# A nanobody against the bacterial nucleoid-associated protein H0X64_09110

This site poses a chemical problem in two parts. One target helix mixes acidic and greasy side chains, while a nearby glycine-rich loop offers little besides backbone. A nanobody must accommodate both. All structures and outcomes here are computed predictions, and none comes from an experiment.

Target: MADFMKILQQAQEMQGRIEKMQQDLEAITVHGSAGGGLVTVEANGKGTVTRVKIDPSVVKGDDVEMLEDLVQVAVAEAQKKAQEEQQREMGKAAGGLPLPFNLPF

Starting nanobody: QVQLVESGGGLVQAGGSLRLSCAASGFTGKPLYNAWYRQAPGKEREWVAAIRGSGGKIKYADSVKGRFTISRDNAKNTVYLQMNSLKPEDTAVYYCYVLQKSNYWGQGTQVTVSA

A model of the two together, with the target as the first chain:
């Protein structure tokens, strides 16, 4: 009985730290870019894209494939940086111990 | 390791010509987009010219259109910028750029155009 209640308390404390981590990640902003800023992307620490900015110069000249390539690379960079923030925040939530599972973001 | 090495910069009188080269090495696969950028003292880096890896479609900034020509030699993995009718306003550090899986930049080459 006492060992079971202790395990439950430890699980609730871990859940609280994970929830705090997720809130902290939403407040983090990361950026990706391509073409020296022709396309820039903002994402939060969970990897959600929150803004895309496209320089009008790439819209001129009807090269949609170039624009698509720039967006793809800018998004990938922002999401990679979000992933790095997730790993950093996961270390804080686990108190420096490795977690045995991937988080859902 | 990916490297971009620019060459061909230097000092030239107004009205003259220079040809910049950018040799690329260490890439796996074809570039999506090759470009030249420049940065004048105290100004932000600006796009100058671009060529797509597929199909070879070319674009120029309005300020250089008709004077500059971008080209690519796929056998040498080298991109060129032929700069004609140079003006003092073209003075800048010129950067080679490659878009592929990421952004890749050269270290830059100085171009100085004297009046």
């Amino acid at each position: 009985m006492a060992d079971f209640m202790k395990i439950l308390q430890q699980a609730q404390e871990m859940q609280g730290r994970i929830e705090k981590m997720q809130q902290d990640l939403e407040a983090i902003t990361v950026h990706g870019s391509a073409g020296g800023g022709l396309v820039t992307v903002e994402a939060n620490g969970k990897g959600t894209v929150t803004r895309v900015k496209i320089d009008p110069s790439v819209v001129k000249g009807d090269d949609v494939e170039m624009l698509e390539d720039l967006v793809q690379v800018a998004v990938a960079e922002a999401q990679k940086k979000a992933q790095e923030e997730q790993q950093r925040e996961m270390g804080k939530a686990a108190g420096g111990l490795p977690l045995p599972f991937n988080l859902p973001f | 390791q990916v490297q971009l090495v620019e060459s061909g910069g230097g000092l030239v009188q107004a009205g003259g010509s220079l040809r910049l080269s950018c040799a690329a090495s260490g890439f796996t696969g074809k570039p999506l987009y090759n470009a030249w950028y420049r940065q004048a003292p105290g100004k932000e880096r600006e796009w100058v010219a671009a060529i797509r890896g597929s199909g070879g479609k070319i674009k120029y900034a309005d300020s250089v259109k008709g004077r500059f020509t971008i080209s690519r030699d796929n056998a040498k993995n080298t991109v060129y910028l032929q700069m004609n009718s140079l003006k003092p306003e073209d003075t800048a550090v010129y950067y080679c750029y490659v878009l592929q899986k990421s952004n890749y930049w050269g270290q830059g080459t100085q171009v100085t155009v004297s009046a």

Numbering runs sequentially along each chain, not by an antibody scheme. Mutations are always in the nanobody, and each step is compared with the current lead, initially the starting design.

## The helix face and the glycine loop

Problem: Step 1 changes K to R at position 57 (CDR2) and L to M at 99 (CDR3). K57 forms a salt bridge with target D62 and touches D63; L99 rests on target D69, L70 and V73. Say whether this hurts or helps binding.

Solution: Neither, by prediction. M99 keeps leucine's contacts, as suits a similar greasy side chain. R57 only grazes its partners, and the nanobody's R52 loses its salt bridge to target D69.

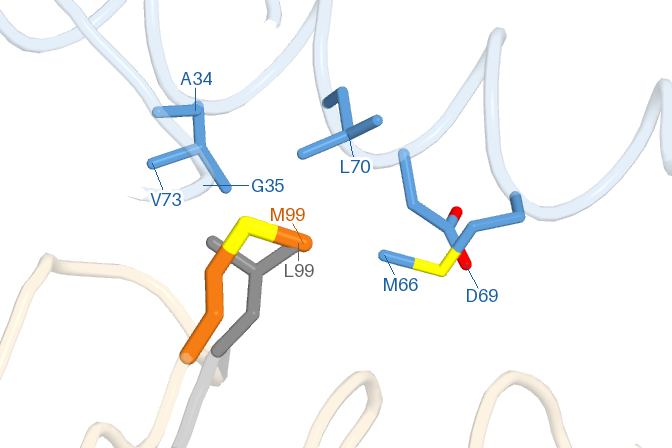
L to M at 99 near target D69, L70 and V73, with the old side chain gray, the new orange and the target blue. Throughout, dashed lines are the polar contacts of just the one model drawn; some don't hold up in repeat predictions, and the text doesn't count them.

Problem: Step 2 changes Q to I at 100 and N to L at 103, both in CDR3. Q100 grazes target V73; N103 hydrogen-bonds to target E77 and the backbone of S33 and G35. Does stronger binding result?

Solution: No, predicted binding weakens sharply, and no reliable pose emerges. Leucine's side chain cannot hydrogen-bond, a plausible cause, though position 100 may contribute.

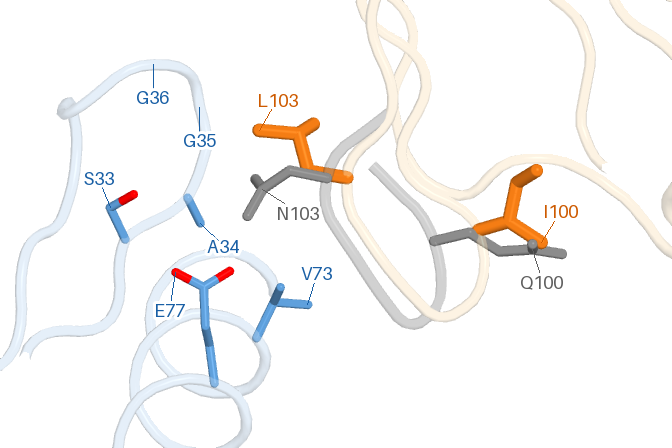
N to L at 103 and Q to I at 100, overlaid on the earlier pose near target S33–G36, V73 and E77.

Problem: Step 3 changes K to P at 30 (CDR1) and S to G at 102 (CDR3). K30 has no lasting target contact; S102 brushes target V73. Should I prioritize this variant?

Solution: There is no particular reason to; predicted binding is about unchanged. Both positions stay peripheral, which probably explains the tolerance.

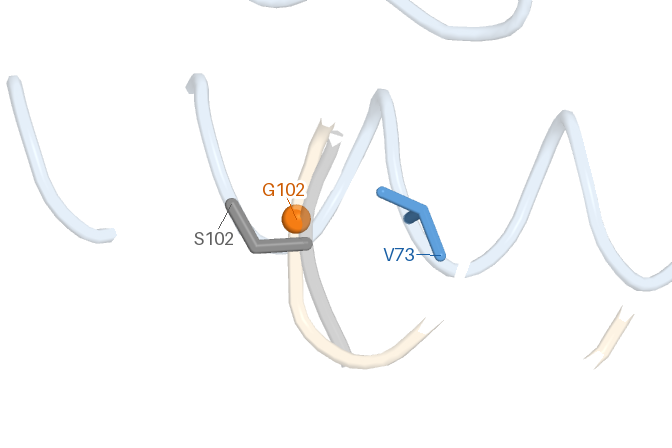
S to G at 102 near target V73.

Problem: Step 4 changes L to M at 32 (CDR1), which lies against target D69, and N to K at 103, which bonds to the target's glycine loop. Is this a help or a hindrance?

Solution: It is predicted to hurt badly, leaving the pose uncertain. Lysine may be too long for asparagine's backbone bonds, but the mutations cannot be separated.

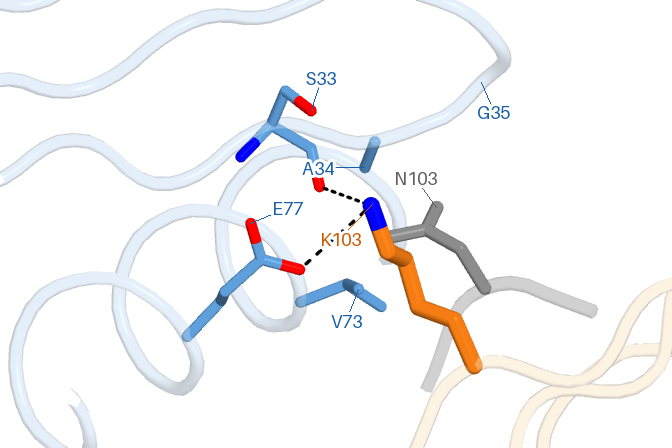
N to K at 103 near target S33–G35, V73 and E77.

Problem: Step 5 changes K to S at 57, the partner of target D62 and D63, and N to D at 103, beside the glycine loop. Does binding strengthen?

Solution: No, modelled binding weakens, with no dependable pose. Serine gives up a salt bridge and aspartate adds a charge; either could matter.

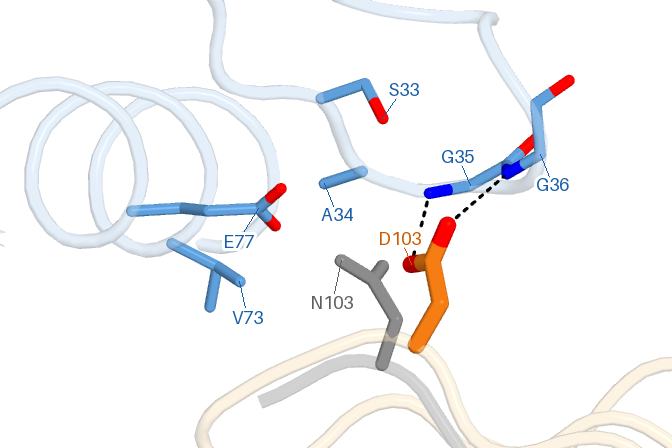
N to D at 103 near target S33–G36, V73 and E77.

Problem: Step 6 changes L to I at 32, against target D69, and N to Y at 103, bonded to target S33, G35 and E77. Is this one to make first?

Solution: No, predicted binding falls steeply and the pose is unresolved. A bulky ring may crowd the loop, although branching at 32 could also interfere.

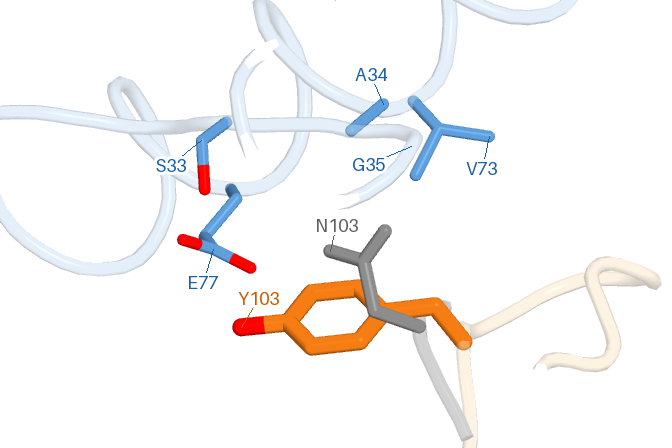
N to Y at 103, overlaid on the earlier pose near target S33–G35, V73 and E77.

## The acidic patch and the CDR loops

Problem: Step 7 changes R to G at 52 (CDR2) and L to G at 99. R52 forms salt bridges with target E65 and D69 and touches M66; L99 covers target D69, L70 and V73. Say whether binding suffers or benefits.

Solution: Neither, in the model. The glycines make little contact, but nanobody L32 reaches target Q72, A50 meets target M66, and the G53 backbone bonds to target D69. These gains may offset the losses.

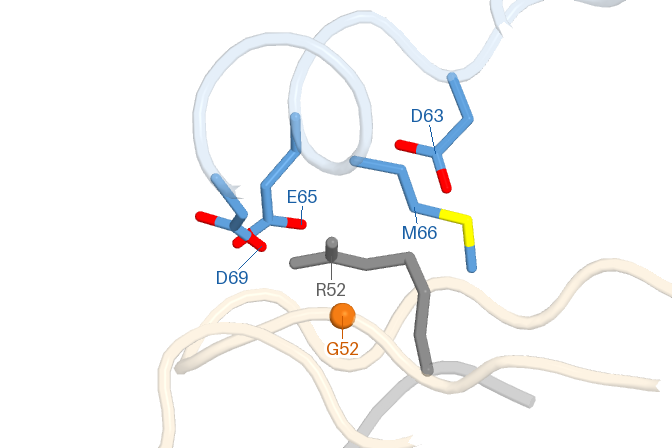
R to G at 52 near target D63, E65, M66 and D69.

Problem: Step 8 changes K to P at 30, which has no steady contact, and K to D at 101 (CDR3), which skims target V73. Does this bring stronger binding?

Solution: Yes, stronger binding is predicted, and both mutations enter the current lead. Neither residue gains contacts, though nanobody N103 now packs against target A34. An indirect effect on loop shape or charge is possible, but the contacts leave the cause open.

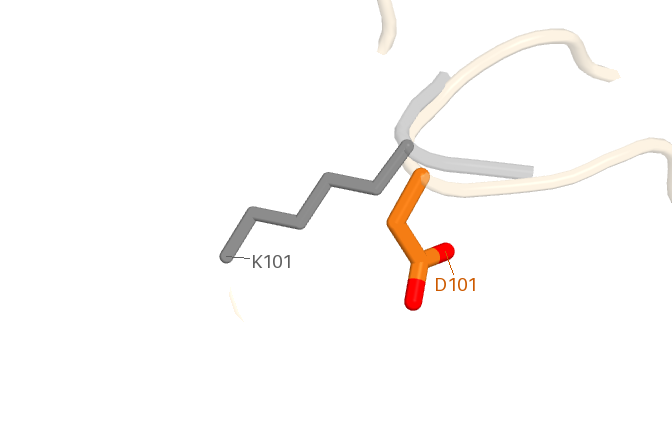
K to D at 101, with no target residue close enough to draw.

## CDR1 and its neighbors on the helix

Problem: Step 9 changes L to A at 32, over target D69, and L to I at 99, over target D69, L70 and V73. Should I prioritize it?

Solution: No, expected binding drops greatly, without a trustworthy pose. Alanine covers less helix and isoleucine branches near the backbone, so the fit may suffer at both places.

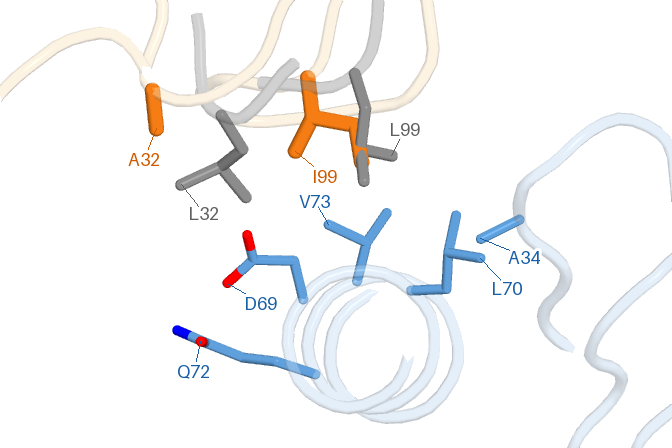
L to I at 99 and L to A at 32 near target D69, L70, Q72 and V73.

Problem: Step 10 changes L to P at 32, on target D69, and Y to F at 33 (CDR1), on target M66 and L70. Does this hurt or help?

Solution: It hurts predicted binding. P32 nearly loses D69, and F33 keeps M66 but not L70. Although nanobody R52 gains contact with M66, thinner CDR1 packing probably costs more.

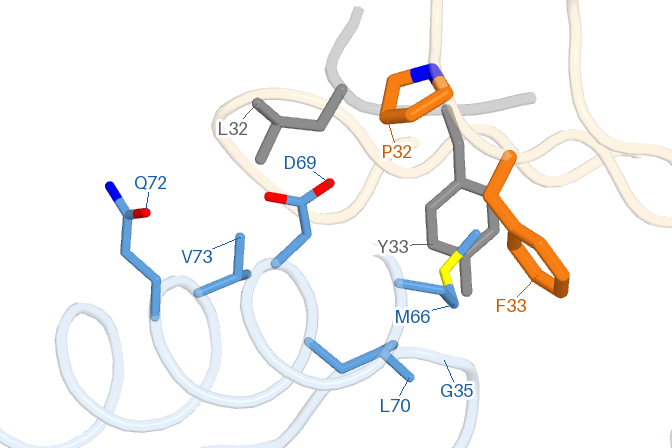
Y to F at 33 and L to P at 32 near target M66, D69 and L70.

Problem: Step 11 changes L to Y at 32 and L to F at 99. Both leucines touch target D69, and L99 also meets L70 and V73. Is binding stronger?

Solution: No, it is predicted to be far weaker, with no settled pose. Two rings may overfill the space against the helix.

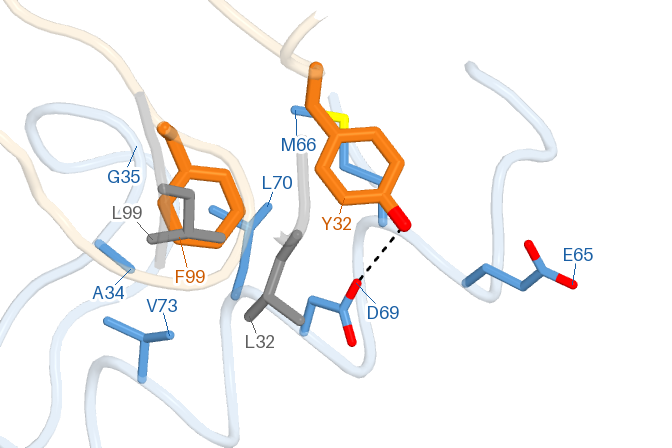
L to F at 99 and L to Y at 32 near target M66, D69, L70 and V73.

Problem: Step 12 changes Y to K at 33, on target M66 and L70, and K to Y at 59 (CDR2), on target D63. Does it deserve priority?

Solution: No, computed binding falls sharply and the pose is unclear. The swap puts charge on a greasy patch and removes it beside an acid, both plausible penalties.

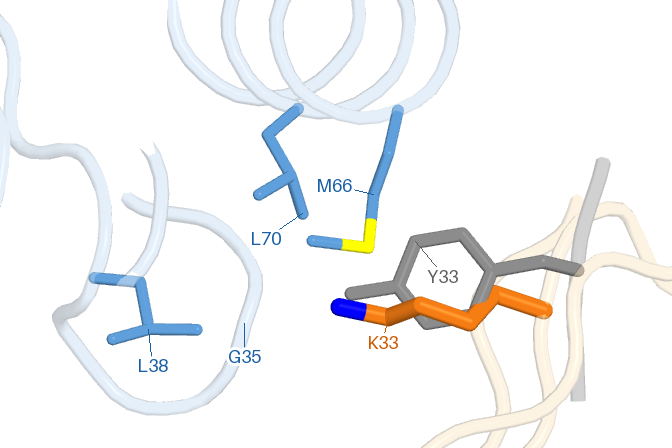
Y to K at 33 near target G35, L38, M66 and L70.

## CDR3 and CDR1 across the site

Problem: Step 13 changes P to I at 31 (CDR1), which has no steady contact, and N to D at 103, which touches target A34 and bonds to the S33 and G35 backbone. Say whether this hurts or helps.

Solution: It helps predicted binding, and both mutations join the current lead. I31 stays off the target. D103 packs against A34 and G35 and bonds to the G35 and G36 backbone, while nanobody Y37 reaches target L38. A carboxylate suits backbone NH groups, though I31 may contribute. Aspartate also appears in step 5, so its partner mutation or background evidently matters.

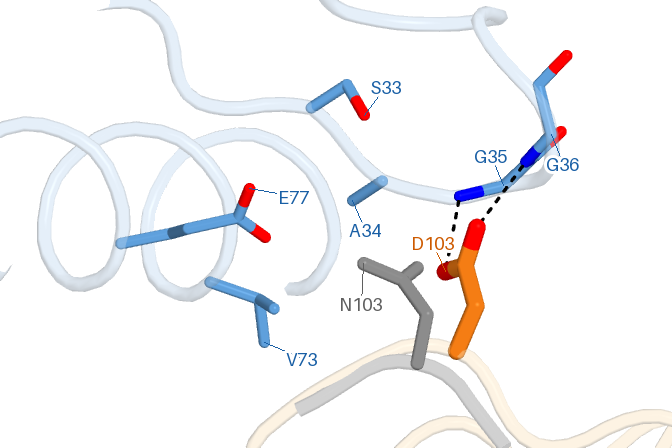
N to D at 103 near target S33–G36, V73 and E77.

Problem: Step 14 changes L to T at 99, on target D69, L70 and V73, and S to L at 102, which grazes V73. Does stronger binding follow?

Solution: No, modelled binding is much weaker. T99 retains only V73, and nanobody D103 stops packing on G35, despite new contacts from L102 to target E77 and K59 to target M66. Since glycine at 99 is tolerated in step 7, lost bulk alone seems an incomplete explanation.

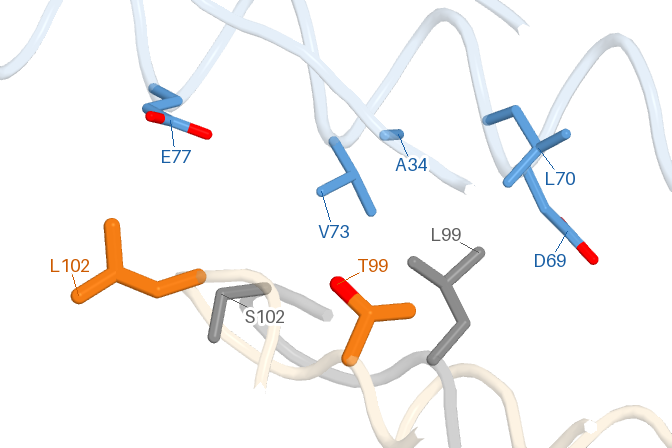
L to T at 99 and S to L at 102 near target D69, L70, V73 and E77.

Problem: Step 15 changes L to R at 32, against target D69, and S to G at 102, at the edge of target V73. Should I favor it?

Solution: Not particularly; predicted binding holds level. R32 forms a salt bridge with D69, hydrogen-bonds to target Q72 and touches V73, while G102 stays marginal. The cost of shedding water may cancel the polar gains.

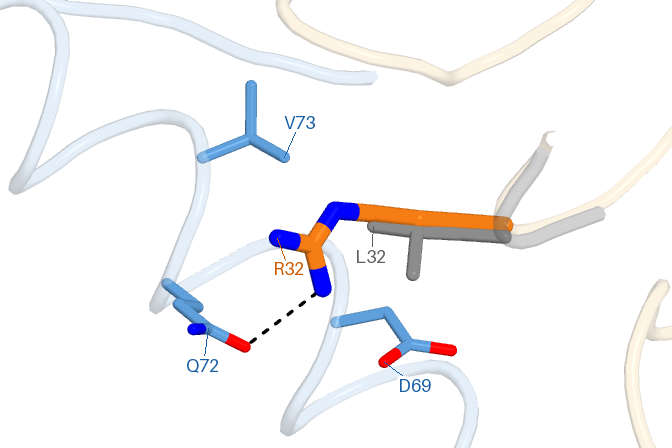
L to R at 32 near target D69, Q72 and V73.

Problem: Step 16 changes L to H at 32, on target D69, and D to I at 103, bonded to the target's G35 and G36 backbone. Does binding gain or lose?

Solution: It loses heavily in the prediction, and no credible pose remains. Isoleucine's side chain cannot replace those bonds, though histidine may share the blame.

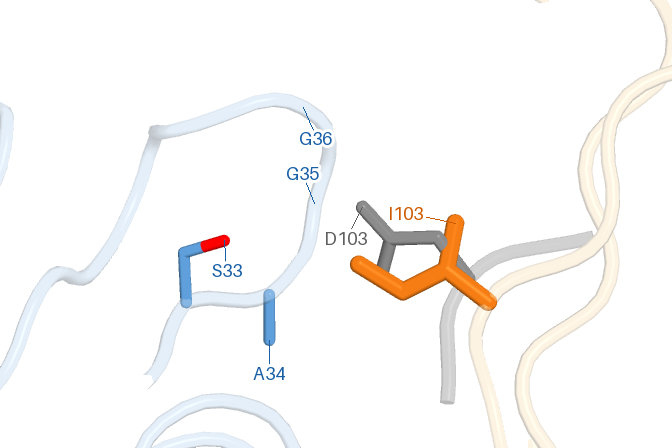
D to I at 103, overlaid on the earlier pose near target S33–G36.

Problem: Step 17 changes Y to I at 33, on target M66 and L70, and S to G at 102, which brushes target V73. Does this bring stronger binding?

Solution: Yes, by prediction, and both mutations are kept. I33 holds M66 and L70 and adds D69. Nanobody R52 and K59 gain contact with M66, while Y37 loses L38. A compact greasy residue may let its neighbors close in, although G102, still marginal, is not separated from it.

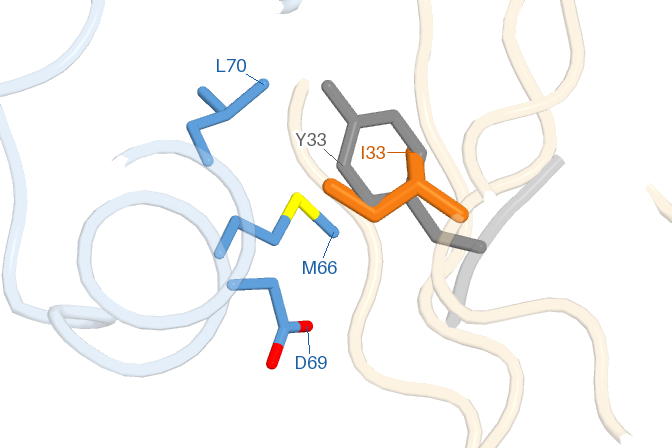
Y to I at 33 near target M66, D69 and L70.

## What the target wants

The best design comes from step 17 and carries P30, I31, I33, D101, G102 and D103. Its predicted binding is far better than the starting design's, with a confidently modelled interface.

Final nanobody: QVQLVESGGGLVQAGGSLRLSCAASGFTGPILINAWYRQAPGKEREWVAAIRGSGGKIKYADSVKGRFTISRDNAKNTVYLQMNSLKPEDTAVYYCYVLQDGDYWGQGTQVTVSA

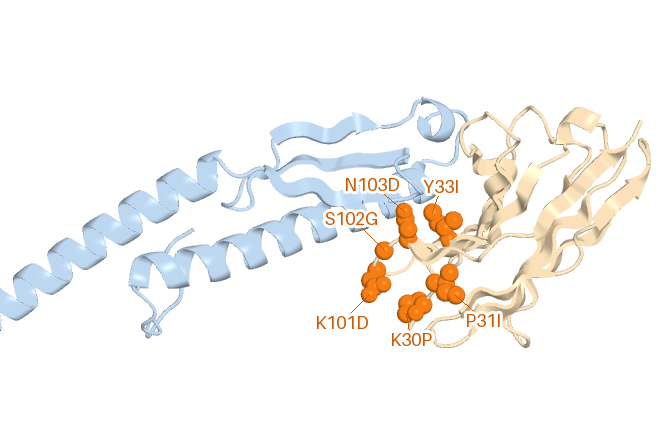
The final complex, with the target pale blue, the nanobody pale orange and the changed side chains as orange spheres.

On the target helix, the predictions favor aliphatic side chains: nanobody I33 over M66 and L70, L99 over L70 and V73, and L32 against D69, with methionine at 99 and arginine at 32 tolerated. Positive residues suit the acidic rim, where R52 pairs with target E65 and D69, and K57 and K59 meet D63, although R52 can be lost alongside L99 at little predicted cost.

At the target's glycine loop, they favor a short hydrogen-bonding residue at 103, aspartate in the best design. Nanobody Y37 and Y97 also bond to the G35 backbone, W105 covers G36, and W47 meets target L38 and S57.

With the caution that mutations always come in pairs, the predictions argue against greasy, bulky or long residues at 103, rings at 32 and 99, isoleucine or threonine at 99, and lysine at 33.